# Nanobody design review: a Bacteroidota MULE transposase domain-containing protein

The target is a MULE transposase domain-containing protein from Bacteroidota.

Target sequence: MQKITVQELVEYTRKTSEKTKSNFAHKIKTRVPKEKQETDDDGSGGDYWITSTSCIYNVIKNNSGSFYEGKIDDLLKKIEATELKKIKSMHSRNIEILSSFKDFNHEDIRPVKVLKFEKVQKVHKIYPIDNFPLYLNPNLVFTFEENGKMQIGAIWLVAKIDGFRKTELGMFCELLYRFLVKNYSDNYQISEKFCTAVDTFGAQSITYAEMLAVNMPFLIKKTIDDIKA

Starting nanobody, numbered sequentially along the chain: QVQLQESGGGLVQPGGSLRLSCAASGFTSNRGFMGWVRQAPGEGREWVSAIVLRGKYTYYADSVKGRFTIARDNVKNTLYLLMDSLKSDDTAVYYCARQEFYLGFLSVDADYWGQGTQVTVSS

Co-folded model of the target and the binder:
Amino acid sequence: MQKITVQELVEYTRKTSEKTKSNFAHKIKTRVPKEKQETDDDGSGGDYWITSTSCIYNVIKNNSGSFYEGKIDDLLKKIEATELKKIKSMHSRNIEILSSFKDFNHEDIRPVKVLKFEKVQKVHKIYPIDNFPLYLNPNLVFTFEENGKMQIGAIWLVAKIDGFRKTELGMFCELLYRFLVKNYSDNYQISEKFCTAVDTFGAQSITYAEMLAVNMPFLIKKTIDDIKA
Amino acid sequence: QVQLQESGGGLVQPGGSLRLSCAASGFTSNRGFMGWVRQAPGEGREWVSAIVLRGKYTYYADSVKGRFTIARDNVKNTLYLLMDSLKSDDTAVYYCARQEFYLGFLSVDADYWGQGTQVTVSS
Repeated sequence: MQKITVQELVEYTRKTSEKTKSNFAHKIKTRVPKEKQETDDDGSGGDYWITSTSCIYNVIKNNSGSFYEGKIDDLLKKIEATELKKIKSMHSRNIEILSSFKDFNHEDIRPVKVLKFEKVQKVHKIYPIDNFPLYLNPNLVFTFEENGKMQIGAIWLVAKIDGFRKTELGMFCELLYRFLVKNYSDNYQISEKFCTAVDTFGAQSITYAEMLAVNMPFLIKKTIDDIKA
Repeated sequence: QVQLQESGGGLVQPGGSLRLSCAASGFTSNRGFMGWVRQAPGEGREWVSAIVLRGKYTYYADSVKGRFTIARDNVKNTLYLLMDSLKSDDTAVYYCARQEFYLGFLSVDADYWGQGTQVTVSS
């Protein structure tokens, strides 16, 4: 079975009929590896969001919000420099994300002092559940000290046109927490409050601590079970 | 349906101030940007200032930076342009305009236009 993204699980949960669910589940279970090709401009490719994602990553990593306006100005110049409607639209959507994040409180999603940013090994980017190879690519994994204890947290930036529902964003956060437990719990206490999925298009976030506080459903396993049936 | 209604134009002396208002109604989306386009007699249209509707990013043309301030009242659904230190070169018809990002940021076309309000700066 090819690797599966949380975004594909979200897409499955959005299907409203048994026929469309069954067709999508069959596609996931039987698909073959893709060859690299030019992609349509549908907002699903990694390169589509790269400017806003990279800017937000650097702002969070460096704990400095001063870069948003300069990046927006750069995107405006790129819009003026092209006649291609698809490229103008892509840059405009990245501007919209960056404008939304100027007021985002980054202190809610990372500690004031980070001791180390960890490099995520490629082998750890696949998390199997019942032989379903789930892919995750956390943008930041970091260690810090709090109350005399060595802790680890993570941030995963995700984007989709029109954003995610809160319970859908929770699926990313759930998998992120599972990833931290599996790969780091021998050496660190896993931080529930600094385990965060960020919906960049929607300008929202959820922490694992918030999921617990509101009894948010943990939908990954249930969704996989539905796909397998 | 969708409407943009401007007010606040008029005659003012150089160095004076005006506040333009644009009441917006009928929009179902908070996507895109909204702002002010001016057109002086015999000239083309120029975006003077705009605000991205999601968030707080604002744009100003170089000719008005430091003199004009754009602001939005989300309760009244009204966009304002505070114009200070007015010069004779600011004499124009000022239009409230809104564009969806699909067409690109700050293209000279807009999806929705107000009727325009005259600003005249004369001694």

All structures here are computed, and every effect on binding is inferred from those models rather than measured.

## CDR2 and CDR3 against the target helices

The nanobody mutation Y57R sharply reduces predicted binding. In the starting design, this CDR2 tyrosine lies against target E69, I72 and L76, hydrogen-bonds to target D73 and shares a backbone hydrogen bond with target S99. With arginine, the model finds no reliable placement for the nanobody. A flexible, charged chain probably cannot replace a ring on this partly hydrophobic surface. The starting design remains the baseline.

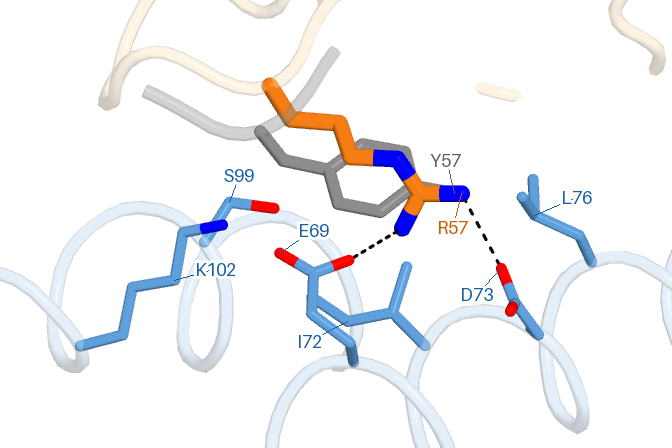
Y57R is shown with target E69, I72, D73, L76 and S99, with the old side chain in gray, the new one in orange and target residues in blue. Here and below, any dashes link polar atoms that lie close in one sampled model; the text goes by what most predictions agree on, which may be fewer bonds.

With G104R, in CDR3, predicted affinity decreases. The glycine only grazes target K88 and S92, and the variant's binding position is uncertain. Arginine may crowd the loop or bring positive charge too close to target K88. G104 stays.

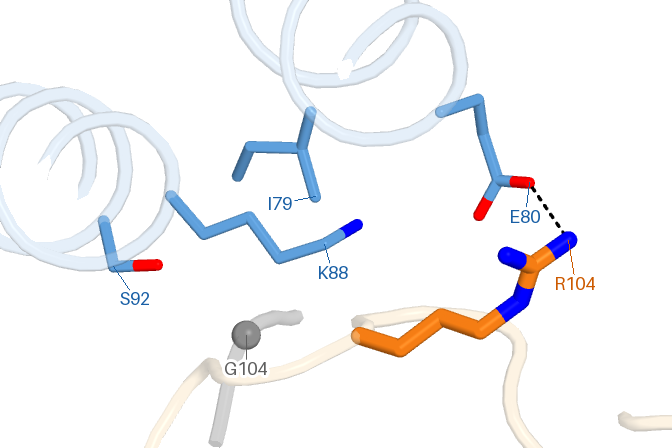
G104R is shown with target I79, E80, K88 and S92.

K56F, in CDR2, improves predicted binding. The lysine rests against target D103 and forms a salt bridge with it, whereas phenylalanine leans on target K102. An exposed salt bridge often contributes little because water competes for both charges, and the ring may gain more from the hydrocarbon stretch of the target lysine. K56F enters the baseline.

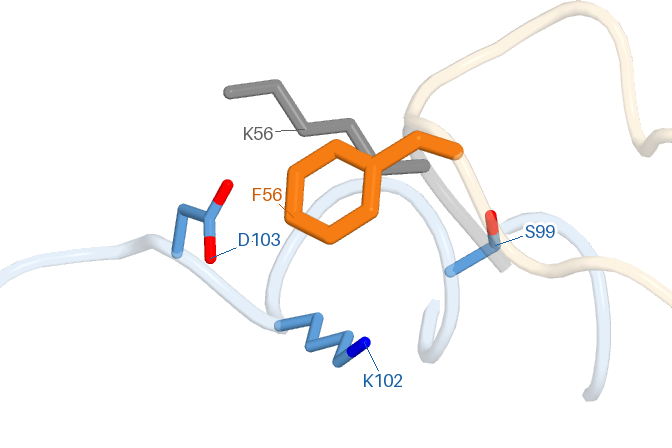
K56F is shown with target S99, K102 and D103.

Y102H, in CDR3, gives a predicted gain. Tyrosine sits against target R93, while the smaller histidine only brushes target S89 and R93. This lighter contact does not itself explain the improvement. The mutation is carried forward.

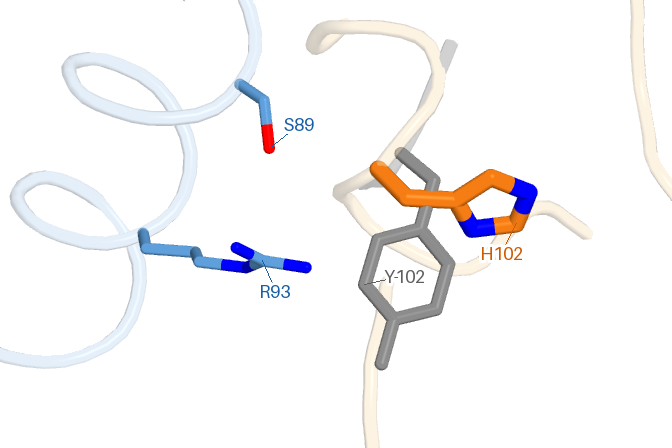
Y102H is shown with target S89 and R93.

Y57F leaves predicted binding essentially unchanged. Removing the hydroxyl costs the hydrogen bond to target D73, but the ring still meets target I72, also touches L76, and the backbone hydrogen bond with target S99 survives. Set beside the arginine variant, this suggests that the ring matters more than its hydroxyl. The baseline keeps Y57.

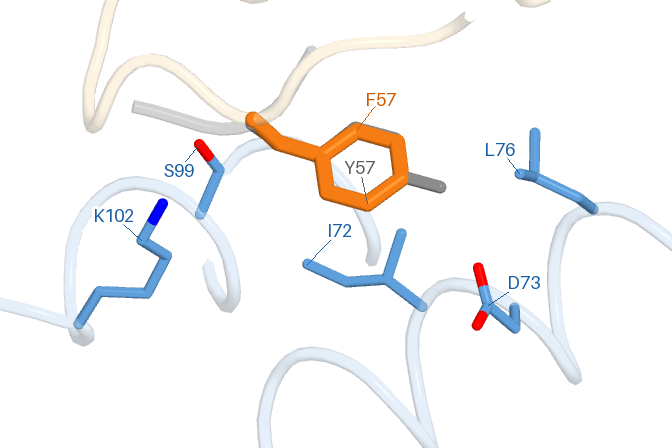
Y57F is shown with target I72, D73, L76, S99 and K102.

## The surface around target E96 and S99

Predicted affinity increases with F101P in CDR3. Phenylalanine contacts target S92 and E96, and proline keeps only the E96 contact, while nanobody L106 now reaches target L76. A more compact residue may let the loop settle differently against the helices. This variant becomes the baseline.

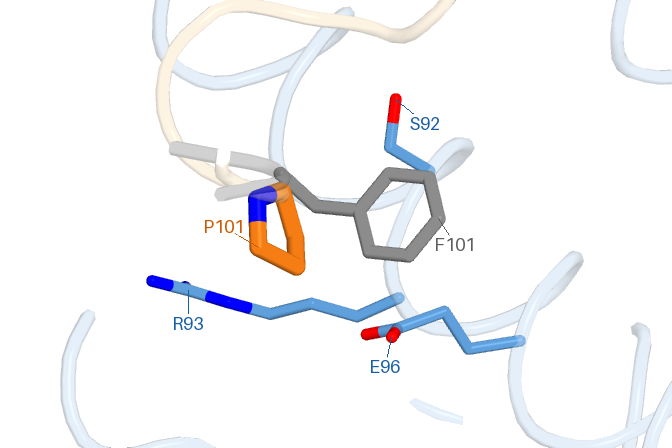
F101P is shown with target S92, R93 and E96.

The CDR2 double mutation G55T/Y57Q makes the nanobody much less likely to bind, by the model. In the baseline, G55 lightly touches target S99 and S100, and Y57 covers target I72 and L76 while hydrogen-bonding to D73. The variant yields no dependable complex and is set aside. Loss of the ring would fit the earlier results at position 57, but threonine could also strain the loop, and the two effects cannot be separated.

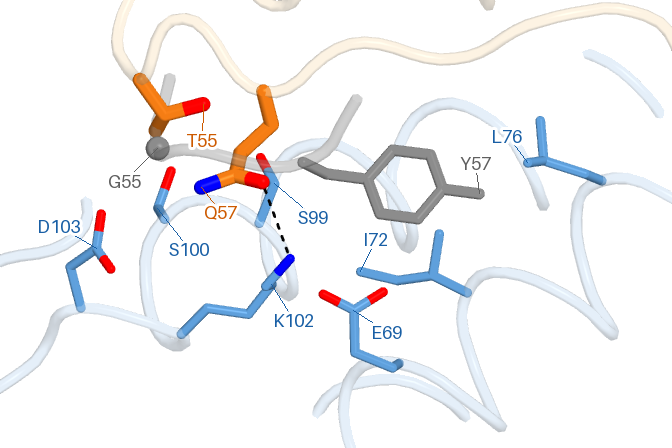
G55T/Y57Q is shown with target E69, I72, L76, S99, S100, K102 and D103.

G32Y/V52T, spanning CDR1 and CDR2, brings a large predicted loss. Nanobody G32 has a backbone hydrogen bond with target E96, and V52 nestles against target E96 and S99. After both mutations, the model cannot place the nanobody with confidence. Tyrosine may be too bulky, or threonine too polar, and neither is retained.

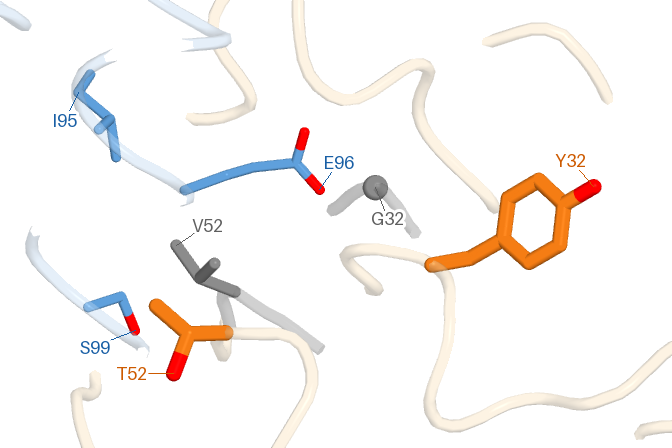
G32Y/V52T is laid onto the earlier design's pose, with target I95, E96 and S99.

With G32N alone, predicted binding is much weaker. The backbone hydrogen bond with target E96 disappears, asparagine makes no consistent contact in its place, and nanobody V52 also loses touch with E96. Together with the preceding variant, this suggests that position 32 needs the small size or backbone freedom of glycine. G32 is kept.

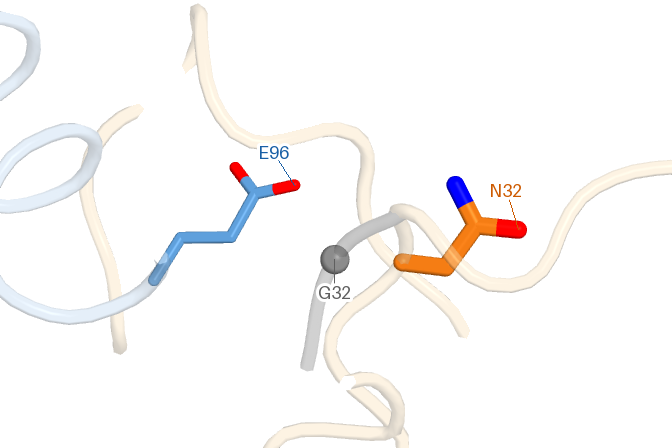
G32N is shown with target E96.

R54Y, in CDR2, greatly decreases predicted affinity. Arginine lies along target E96 and hydrogen-bonds to the backbone of target F201. Tyrosine keeps the backbone hydrogen bond with target S99 but otherwise shifts to target S100 and A203. Nanobody R31 takes over the bond to F201, losing its salt bridge with target D162 and its proximity to target R93. Arginine's reach and hydrogen-bond donors seem better suited to this junction of helix and loop, and R54 stays.

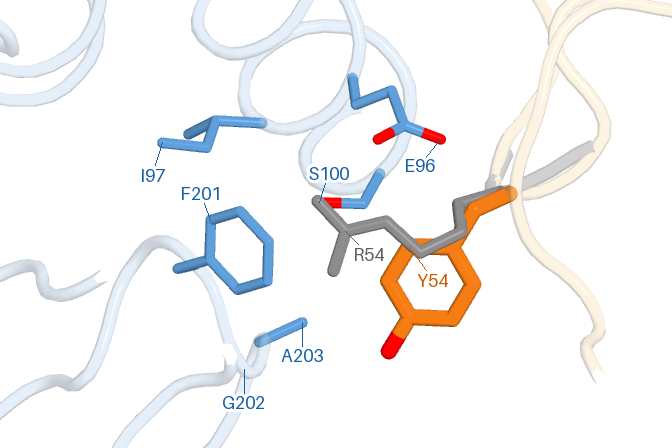
R54Y is shown with target E96, I97, S100, F201, G202 and A203.

F56S/P101V strengthens predicted binding. In the current baseline, F56 rests on target D103; serine hydrogen-bonds to that residue instead and preserves a backbone hydrogen bond with target S99. In CDR3, valine trades proline's contact with target E96 for target S92 and R93. Nanobody R54 gains a hydrogen bond to target S100 and Y57 closes onto target S99, although R31 loses its salt bridge with target D162. Either the small polar side chain or the compact hydrophobic one could be responsible, and both join the baseline.

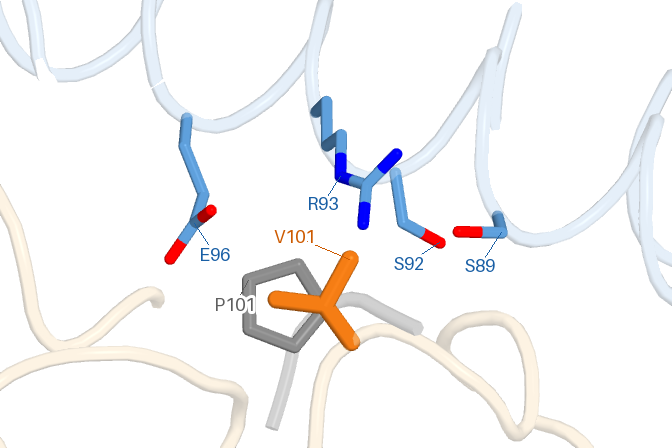
P101V is shown with target S89, S92, R93 and E96.

## CDR3 near target L76, K85 and K88

L106K makes the nanobody more likely to bind, by the model. Leucine touches target L76, whereas lysine has no persistent partner on the target. Elsewhere, nanobody F33 comes against target S92 and I95, and R31 recovers its salt bridge with target D162 while moving clear of the like-charged target R93. Nanobody R54 gives up its contact with target E96 and its hydrogen bond to S100. The benefit appears indirect, perhaps a change in how the nanobody sits. K106 is carried forward.

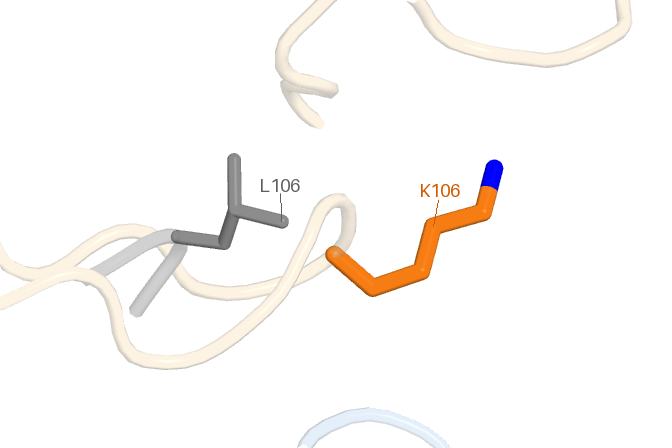
L106K is shown with the old binder laid onto the new pose and no target residue close enough to draw.

Predicted binding is strongly reduced by V101P/L103E. Proline returns position 101 from target S92 and R93 to E96. Nanobody L103 lies against target K85 and K88 and has a backbone hydrogen bond with K88; glutamate replaces these with a salt bridge to K85. CDR2 shifts too, with G55 losing its backbone hydrogen bond to target K102 and Y59 leaving target L76. The new charge pair may be a poor exchange for leucine's packing, although proline could share the blame. The baseline stands.

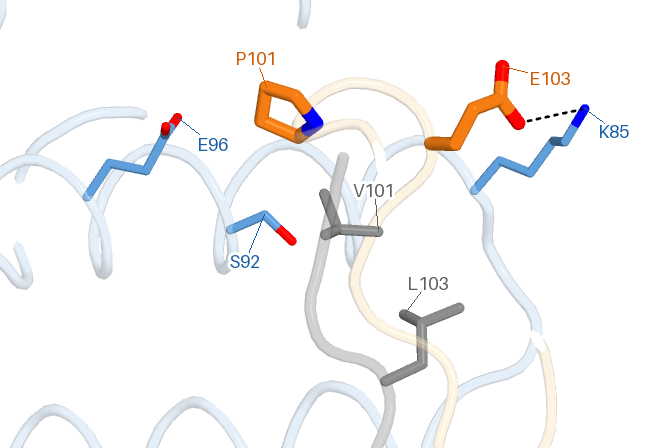
V101P/L103E is shown with target K85, S92 and E96, the old binder laid onto the new pose.

L103Q on its own produces a large predicted loss. Glutamine only skims target I79 and K88, giving up leucine's close fit against the lysines and the backbone hydrogen bond. Nanobody F33 loses target S92, R54 loses target S100 and G55 loses target K102, although S56 gains hydrogen bonds with target S99 and D103. Both variants at position 103 suggest that these target lysines favor a hydrophobic partner along their carbon chains. L103 stays.

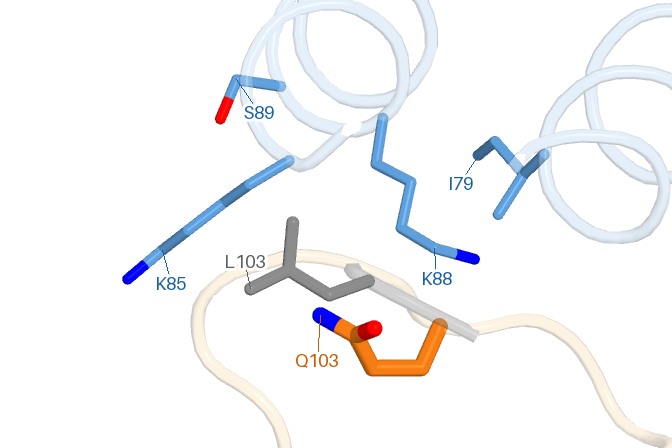
L103Q is shown with target I79, K85, K88 and S89.

## The whole interface

The best design is the L106K variant, which differs from the start by K56S/F101V/Y102H/L106K. Its predicted binding is much stronger than that of the starting nanobody, and its interface is modelled with confidence.

Final sequence: QVQLQESGGGLVQPGGSLRLSCAASGFTSNRGFMGWVRQAPGEGREWVSAIVLRGSYTYYADSVKGRFTIARDNVKNTLYLLMDSLKSDDTAVYYCARQEVHLGFKSVDADYWGQGTQVTVSS

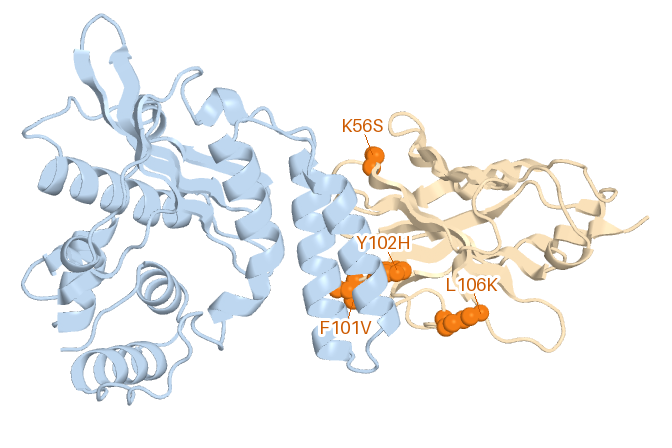
The whole final complex is shown with the target in pale blue, the binder in pale orange and side chains that differ from the start as orange spheres.

In CDR1 and CDR2, the predictions favor glycine at 32 beside target E96, arginine at 54 reaching the backbone of target F201, and an aromatic ring at 57 against target I72, with tyrosine and phenylalanine about equal. Position 56 does not need a salt bridge. Nanobody R31, paired with target E96 and D162, also supports the modelled interface, as do F33, V52, G55, Y59, F105 and D109, though none is tested alone.

In CDR3, the predictions favor a compact residue such as valine at 101 against target S92 and R93, histidine over tyrosine at 102, and leucine at 103 along target K85 and K88. Lysine is preferred to leucine at 106 despite having no stable target contact.

The models argue against enlarging G32, putting tyrosine at 54 or arginine at 104, and replacing the ring at 57 or the leucine at 103 with a flexible polar or charged chain. Although this surface is rich in charges, the predictions tend to favor close packing and backbone hydrogen bonds over additional charge pairs.